# A nanobody against fission yeast hypoxanthine-guanine phosphoribosyltransferase

The nanobody covers a patch of *Schizosaccharomyces pombe* hypoxanthine-guanine phosphoribosyltransferase made of a helix face, an exposed loop and a stretch running from loop into strand. The structures and binding effects described here are computed predictions, untested by experiment.

Target: MDPVRLYYSYNDIHKMCAQQAEKILETFRPDVIIAIGGGGFIPARILRTFLKKKGSKNIPIQAIGLSLYEELVSDSPEEVPGLEVKRTQWLDFSTLGMVDLVGKNILIVDEVDDTRTTLHYALRELQRDVAEQAKKLNREGEKTTFGIFVVHNKVKPKNAQLDKEILDKYYFTGCNTPDCWIMYPWEAQDIEEHDSHVAKMGDLKP

Starting nanobody: QVQLQESGGGLVQPGGSLRLSCAASGTIVSDVLMGWYRQAPGKERELVASIITDGSTKYAESVEGRFTISRDNVKNTLYLQMNSLKPEDTAMYYCRDFIMNSWGQGTQVTVSS

The predicted pose of the binder on its target:
């Protein structure tokens, strides 16, 4: 059975980011945003607009690229995810020399938390990278804090967990949703068709 | 860095049992999708069993009912209990962290009379 499809407009996404920004500012106060591309790029850019305080500098946004491939294996259980995370782009700390991550509040942004696979991978690898940098710089006493923003969290069993502190305090979602296909506007090739679906869905979306 | 070390392989007669262990460091076995793969000589590596964060398990049809995947969160160790072993179960068995894409070195299981 095909999953239910939920269609979102750019205005929908803009509003969802705006609504969460006040909570993120009050509880986390990000110093830098790490956007997981490609779906995290537009949400991160929108979110930054609302995270800016009057008179402060824009929060830097850095991009990382992760791909999630299903692995085909002989005699695999039918429902076992044979998933492999691959880095298509990662942080170069020489490039980040203008943005120091040690001791900062780092917000990881993606469009959807589906199986939590890419979020877990990104969090673990960034934590490792920052810890190594802190050691090299003799700054291990400084606290680096990670938070997560996703436009959607699918309520379903996850392939990976996040730290309890992050889940309890620093996990922000535009909304929780059933395990449905989410049709984001930046993926639509037929704009008018996409918009007609958005209009038809109206109050059916969470 | 994730490190996975398998143990518990060996030579066993058909119908026998073995329990494989995978000691993990750099990852928490209960926080990630973990699994066991095997590779027989001249064949491709195949998924045998997996366990996700909520404890749900899945098995290849060839081993269902005979093998049991489990974990010990205190010891941070993944297990594969293999019962009713057959000659076709002869293979190098590998532990995998699917999320971090990490593999152990493998442990040999040989089922022969």
């Amino acid at each position: 059975m095909d999953p239910v499809r939920l269609y979102y407009s750019y205005n929908d996404i803009h509003k969802m980011c705006a609504q969460q920004a006040e909570k993120i500012l009050e509880t986390f106060r990000p110093d830098v945003i790490i956007a997981i591309g490609g779906g995290g790029f537009i949400p991160a850019r929108i979110l930054r607009t609302f995270l800016k305080k009057k008179g402060s500098k824009n929060i830097p946004i850095q991009a990382i690229g992760l791909s999630l491939y299903e692995e085909l294996v002989s005699d695999s259980p039918e429902e076992v995810p044979g998933l492999e995370v691959k880095r298509t782009q990662w942080l170069d700390f020489s490039t980040l020399g203008m943005v120091d991550l040690v001791g900062k509040n780092i917000l990881i942004v993606d469009e959807v938390d589906d199986t939590r696979t890419t979020l877990h991978y990104a969090l673990r690898e960034l934590q490792r990278d920052v810890a190594e940098q802190a050691k090299k710089l003799n700054r291990e006493g400084e606290k680096t804090t990670f938070g997560i923003f996703v436009v959607h969290n699918k309520v379903k069993p996850k392939n990976a967990q996040l730290d309890k502190e992050i889940l309890d305090k620093y996990y922000f979602t535009g909304c929780n949703t059933p395990d449905c296909w989410i049709m984001y506007p930046w993926e639509a090739q037929d704009i008018e068709e996409h918009d007609s679906h958005v209009a038809k869905m109206g109050d059916l979306k969470p | 860095q994730v490190q996975l070390q398998e143990s518990g392989g060996g030579l066993v007669q058909p119908g026998g049992s073995l329990r494989l262990s995978c000691a993990a460091s750099g990852t928490i076995v209960s926080d990630v999708l973990m699994g066991w793969y095997r590779q027989a000589p001249g064949k491709e590596r195949e998924l045998v069993a997996s366990i996700i964060t909520d404890g749900s398990t899945k098995y290849a049809e060839s081993v269902e009912g005979r093998f049991t995947i489990s974990r010990d969160n205190v010891k941070n160790t993944l297990y594969l209990q293999m019962n009713s072993l057959k000659p076709e179960d002869t293979a190098m068995y590998y532990c995998r962290d699917f999320i971090m894409n990490s593999w152990g070195q493998g442990t040999q299981v040989t089922v022969s009379s």

Numbering is sequential along each chain, without an antibody scheme. The target's helix presents Thr117, His120, Tyr121, Arg124 and Glu125, the loop spans Pro157 to Gln161, and the remaining stretch runs from Val80 to Val85. Every edit is in the nanobody, and each mutant is compared with the parent, the best design so far.

## 1. Thr53Ala

With Thr53Ala, predicted binding is about unchanged. In CDR2, Thr53 hydrogen-bonds to the backbone of target Lys158 and rests against Ala160 and Gln161. Alanine keeps Ala160 and pairs backbone to backbone with Asn159, while the binder's Asp54 takes over the bond to Lys158. The binder's Ile52 gains contact with Asn159 as Ile99 loses it. These exchanges seem to cancel, and the parent stays.

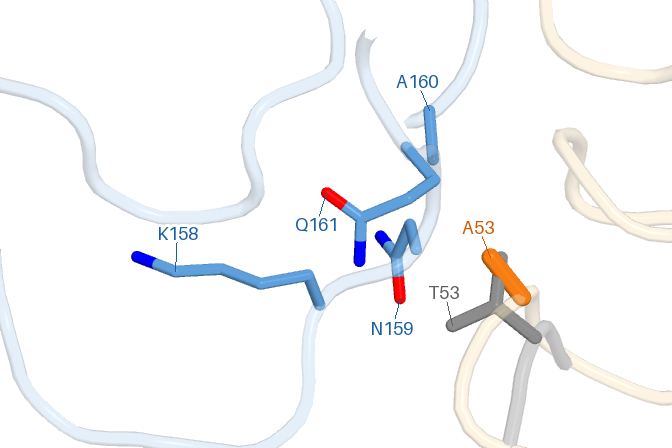
Thr53Ala beside target Lys158 to Gln161, with the old side chain gray, the new one orange and the target's residues blue. Each close-up shows one of several predicted models, with close polar atoms joined by dashes; a bond that most other predictions lack is treated as absent in the text.

## 2. Phe98Ile

In the Phe98Ile mutant, the modelled interaction is essentially preserved. This CDR3 position trades an aromatic ring against target Gly82 for a branched side chain against Leu83. The ring appears dispensable, but isoleucine offers no clear advantage and is not kept.

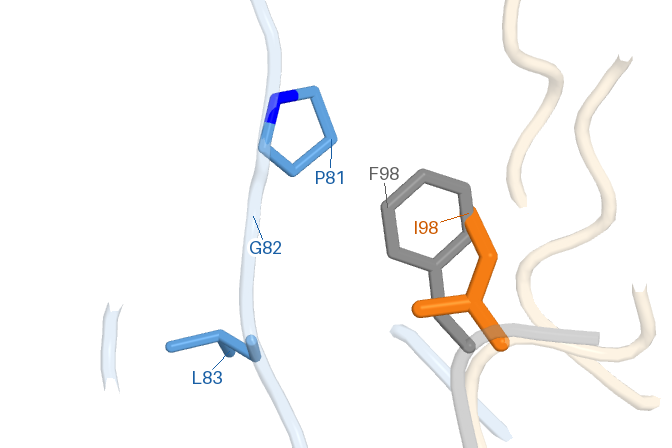
Phe98Ile with target Pro81, Gly82 and Leu83.

## 3. Asp54Gln

For Asp54Gln, the model expects binding to fall. Asp54 in CDR2 only grazes target Pro157, and the longer, neutral glutamine merely brushes Pro157 and Lys158. The binder's Arg96 gains a hydrogen bond to the Leu83 backbone, so the contacts do not explain the decline. Aspartate stays.

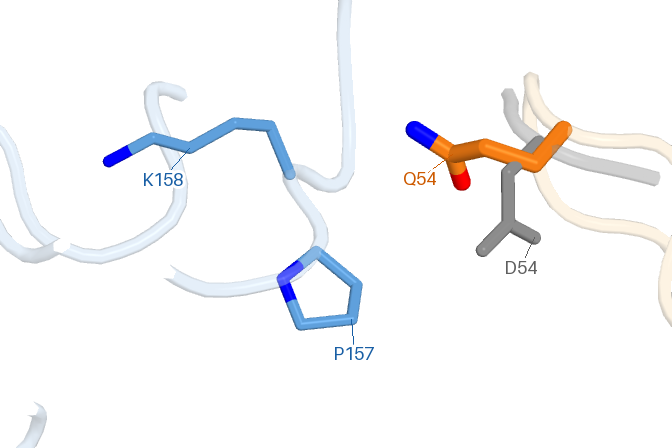
Asp54Gln with target Pro157 and Lys158.

## 4. Tyr59Asn

Tyr59Asn likely leaves the binder neither tighter nor looser than the parent. Neither side chain makes lasting contact with the target from this CDR2 position, which fits the indifference. The edit is dropped.

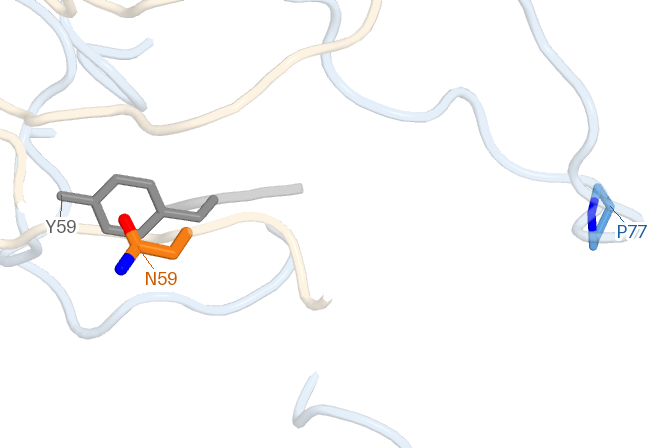
Tyr59Asn with target Pro77.

## 5. Thr53Val

In the presence of Thr53Val, predicted binding appears unaffected. Valine has threonine's shape without its hydroxyl. It stays against target Ala160 but gives up the Lys158 hydrogen bond and the Gln161 contact. Together with the alanine result, this suggests that the hydroxyl contributes little overall. The parent stands.

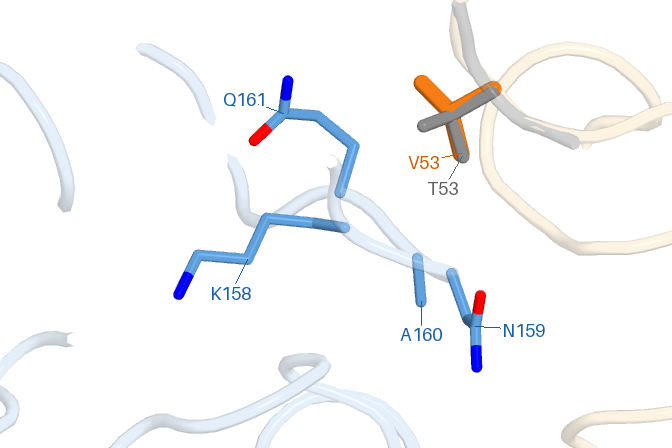
Thr53Val with target Lys158 to Gln161.

## 6. Arg96Gln

With Arg96Gln, computed binding worsens sharply. Arg96, at the base of CDR3, only skims target Leu83 and Glu84, yet the mutant cannot be placed reliably on the target. A positive charge near Glu84 may matter more than such light contact suggests, or arginine may support CDR3 itself. It is retained.

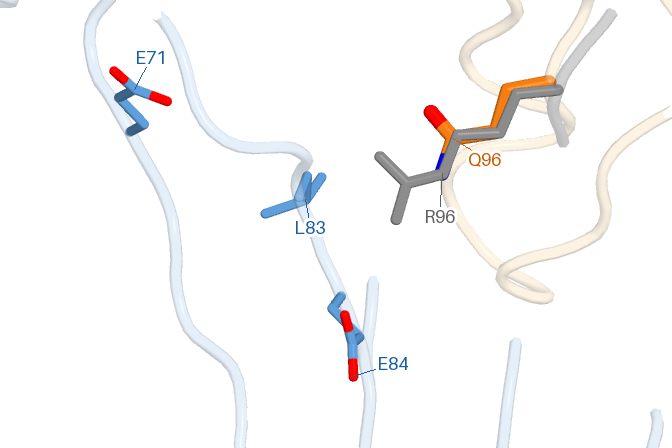
Arg96Gln with target Glu71, Leu83 and Glu84.

## 7. Asn101Lys

With Asn101Lys, the predicted hold on the target loosens. Asn101 in CDR3 lies against target Glu84 and hydrogen-bonds to it. Lysine might seem a natural partner for that acid, but it reaches Val85 instead, touching it and bonding to its backbone. The short amide probably fits beside Glu84 better, and it stays.

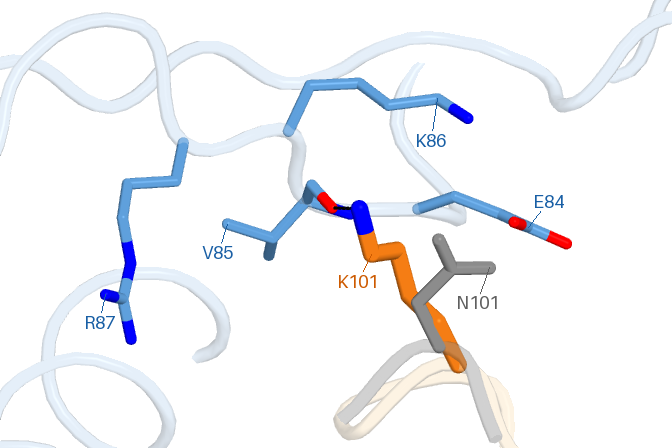
Asn101Lys with target Glu84, Val85, Lys86 and Arg87.

## 8. Asp54Phe

In the Asp54Phe mutant, the modelled interaction is greatly weakened. A bulky ring replaces the small acid at the edge of target Pro157, and no dependable binding arrangement emerges. With glutamine also unfavorable, this position looks more selective than its faint contact implies. The edit is discarded.

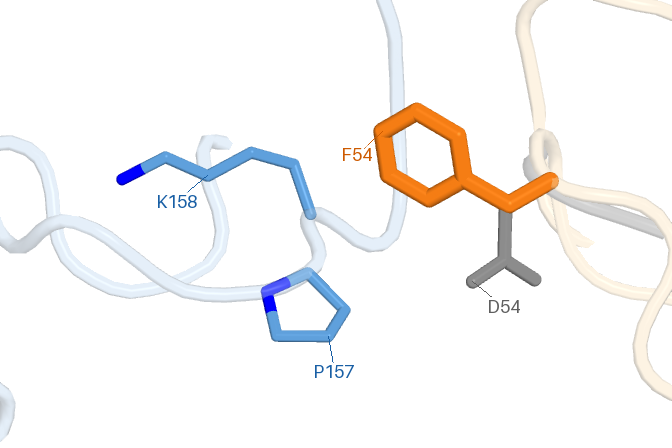
Asp54Phe with target Pro157 and Lys158.

## 9. Leu33Phe + Ser50Asp + Tyr59Val + Ile99Leu

For Leu33Phe + Ser50Asp + Tyr59Val + Ile99Leu, the model expects binding to fall steeply. In the parent, Leu33 of CDR1 touches target Pro81 and Asn159 and pairs with the Asn159 backbone. Ile99 of CDR3 bridges Thr117 and His120 on the helix and Asn159 and Ala160 on the loop. Ser50 and Tyr59 in CDR2 have no persistent contacts.

The mutant has no trustworthy placement. Reshaping the central hydrophobic residues is a plausible cause, but no single edit can be blamed, and none is kept.

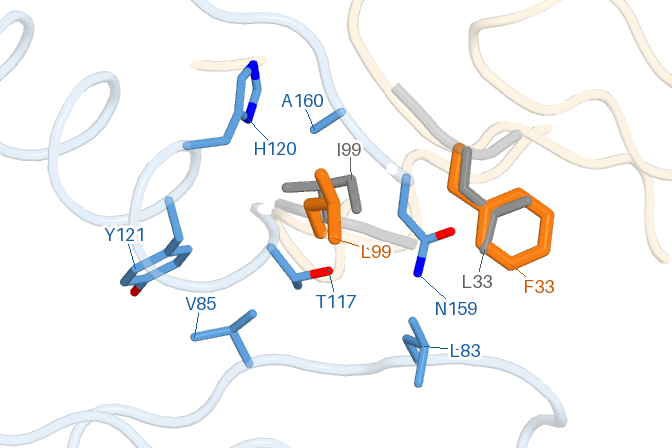
Ile99Leu and Leu33Phe with target Leu83, Val85, Thr117, His120, Tyr121, Asn159 and Ala160.

## 10. Thr27Gln

Thr27Gln likely makes a tighter binder than the parent. Thr27 in CDR1 scarcely reaches target Arg124, whereas glutamine hydrogen-bonds to both His120 and Arg124. Its extra length probably brings the amide within range of these polar helix residues. The binder's Arg96 also bonds to the Leu83 backbone, though that accompanied a decline with Asp54Gln and is a less convincing explanation. This mutant becomes the parent.

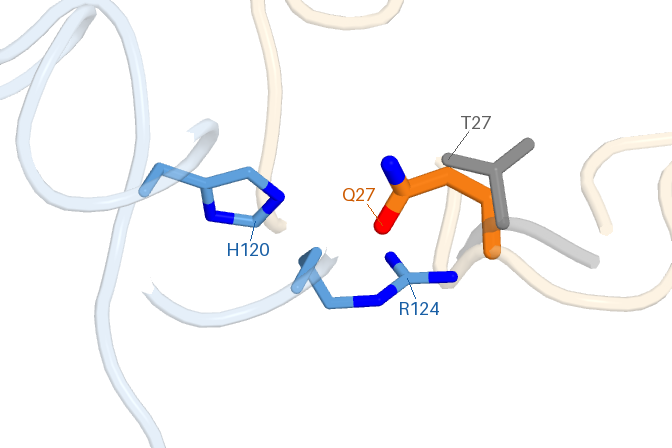
Thr27Gln with target His120 and Arg124.

## 11. Phe98Gly

In the presence of Phe98Gly, predicted binding appears enhanced. In the current parent the ring lies against target Leu83, which glycine hardly touches, so added contact cannot be the reason. Since isoleucine made no difference earlier, removing the side chain altogether may relieve crowding or let CDR3 adopt a more favorable backbone shape. Gly98 is carried forward alongside Gln27.

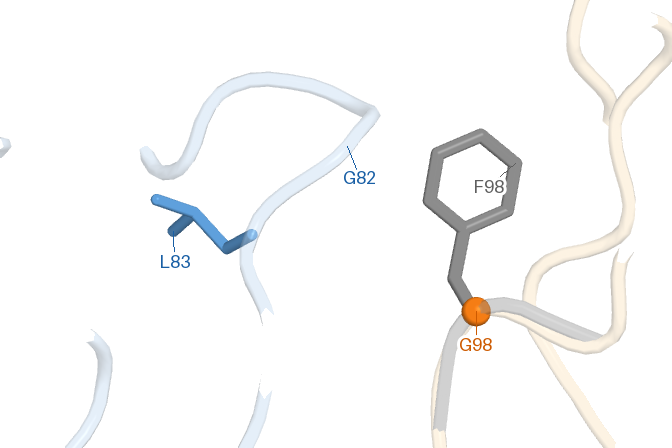
Phe98Gly with target Gly82 and Leu83.

## 12. Asp54Glu

With Asp54Glu, computed binding worsens considerably. Glutamate keeps the charge, adds a methylene and settles against target Pro157, which aspartate only grazes. The closer contact does not account for the loss, but charge alone is evidently insufficient here. The parent is unchanged.

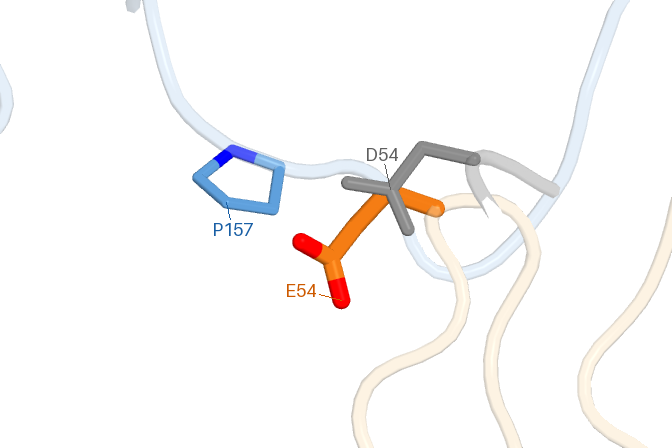
Asp54Glu with target Pro157.

## 13. Ile52Ala

With Ile52Ala, the predicted hold on the target loosens markedly. In this parent, Ile52 of CDR2 leans on target Asn159, and alanine is too short to maintain contact. The binder's Gln27 regains a bond to His120 that had lapsed in the parent, but this does not compensate. Isoleucine's bulk probably helps seat CDR2 against the loop, and it stays.

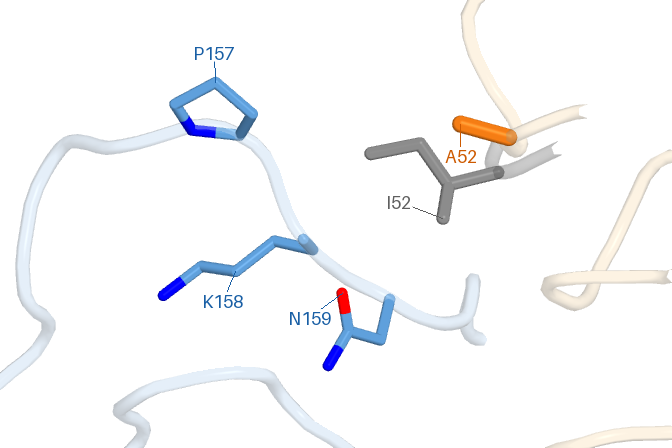
Ile52Ala with target Pro157, Lys158 and Asn159.

## 14. Gly26Asn + Thr53Ala + Asp54Glu + Arg96Lys

In the Gly26Asn + Thr53Ala + Asp54Glu + Arg96Lys mutant, the modelled interaction is strengthened. Asn26 in CDR1 keeps glycine's backbone hydrogen bond to target Arg124. Lys96 gives up arginine's contact with Gly82 and its bond to the Leu83 backbone, and only brushes Glu84. Unlike glutamine, it preserves the positive charge.

In CDR2, Ala53 loses threonine's bond to target Lys158, stays against Ala160 and pairs with the Asn159 backbone. Glu54 lies on Pro157 and now pairs with the Lys158 backbone.

Separately, in earlier parents, Thr53Ala was neutral and Asp54Glu very unfavorable. Alanine may let the backbone shift so that glutamate fits, but the credit cannot be divided among the edits. All four enter the new parent.

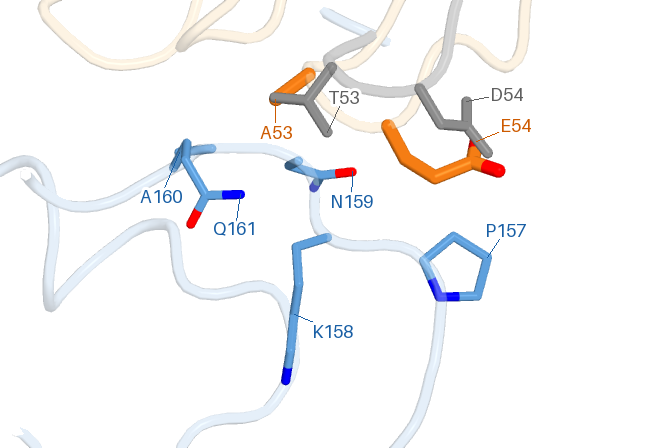
Thr53Ala and Asp54Glu with target Pro157 to Gln161.

## 15. Glu54Tyr

For Glu54Tyr, the model expects binding to drop substantially. Tyrosine retains both the contact with target Pro157 and the backbone pairing with Lys158, so the contacts leave the loss unexplained. As with phenylalanine, aromatic bulk or the missing negative charge may be responsible. Glutamate stays.

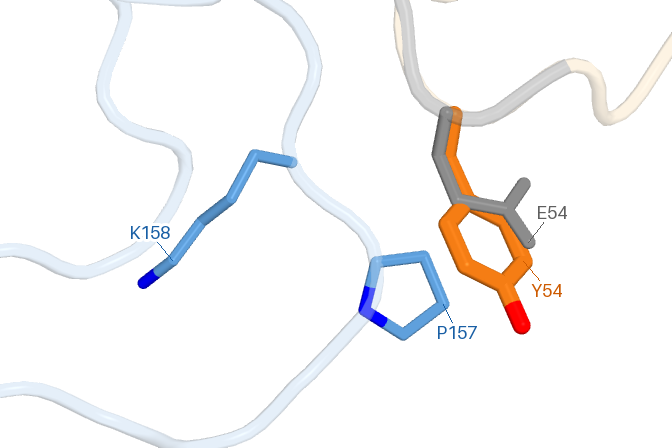
Glu54Tyr with target Pro157 and Lys158.

## What the predictions favor on this target

The best design is mutant 14, carrying Gly26Asn + Thr27Gln + Thr53Ala + Asp54Glu + Arg96Lys + Phe98Gly. It is predicted to bind far better than the starting nanobody, with a confidently modelled interface.

Final nanobody: QVQLQESGGGLVQPGGSLRLSCAASNQIVSDVLMGWYRQAPGKERELVASIIAEGSTKYAESVEGRFTISRDNVKNTLYLQMNSLKPEDTAMYYCKDGIMNSWGQGTQVTVSS

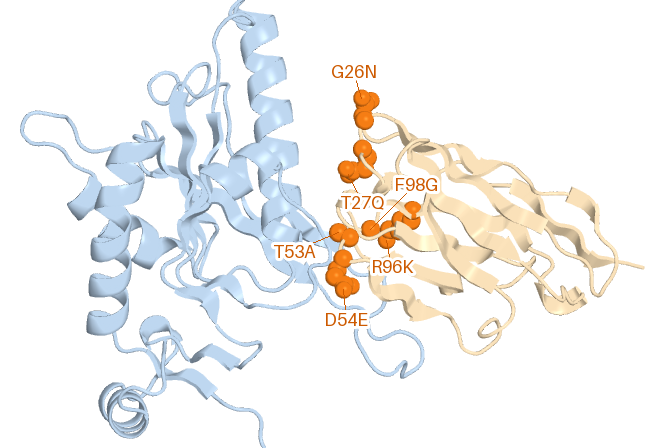
The final complex, with the target pale blue, the binder pale orange and the side chains that differ from the start as orange spheres.

Along the target's loop, the predictions favor backbone pairing: binder Asp31 with Gln161, Leu33 and Ala53 with Asn159, and Glu54 with Lys158. Position 52 needs bulk such as isoleucine's against Asn159, while 53 accepts alanine, valine or threonine. Position 54 prefers an acid, with glutamate favored only alongside its accompanying edits.

On the helix, the predictions favor a long polar side chain at binder position 27, reaching target Arg124 beside the backbone bond from position 26. Hydrophobic residues cover the rest: binder Val32 on His120, Met100 on Tyr121, Arg124 and Glu125, and Ile99 between helix and loop. These were not varied individually, so their importance is inferred from their contacts.

Near target Leu83 and Glu84, the predictions favor a positive residue at binder position 96, glycine at 98 and asparagine at 101. The edits to avoid are aromatics or glutamine at 54, alanine at 52, glutamine at 96 and lysine at 101.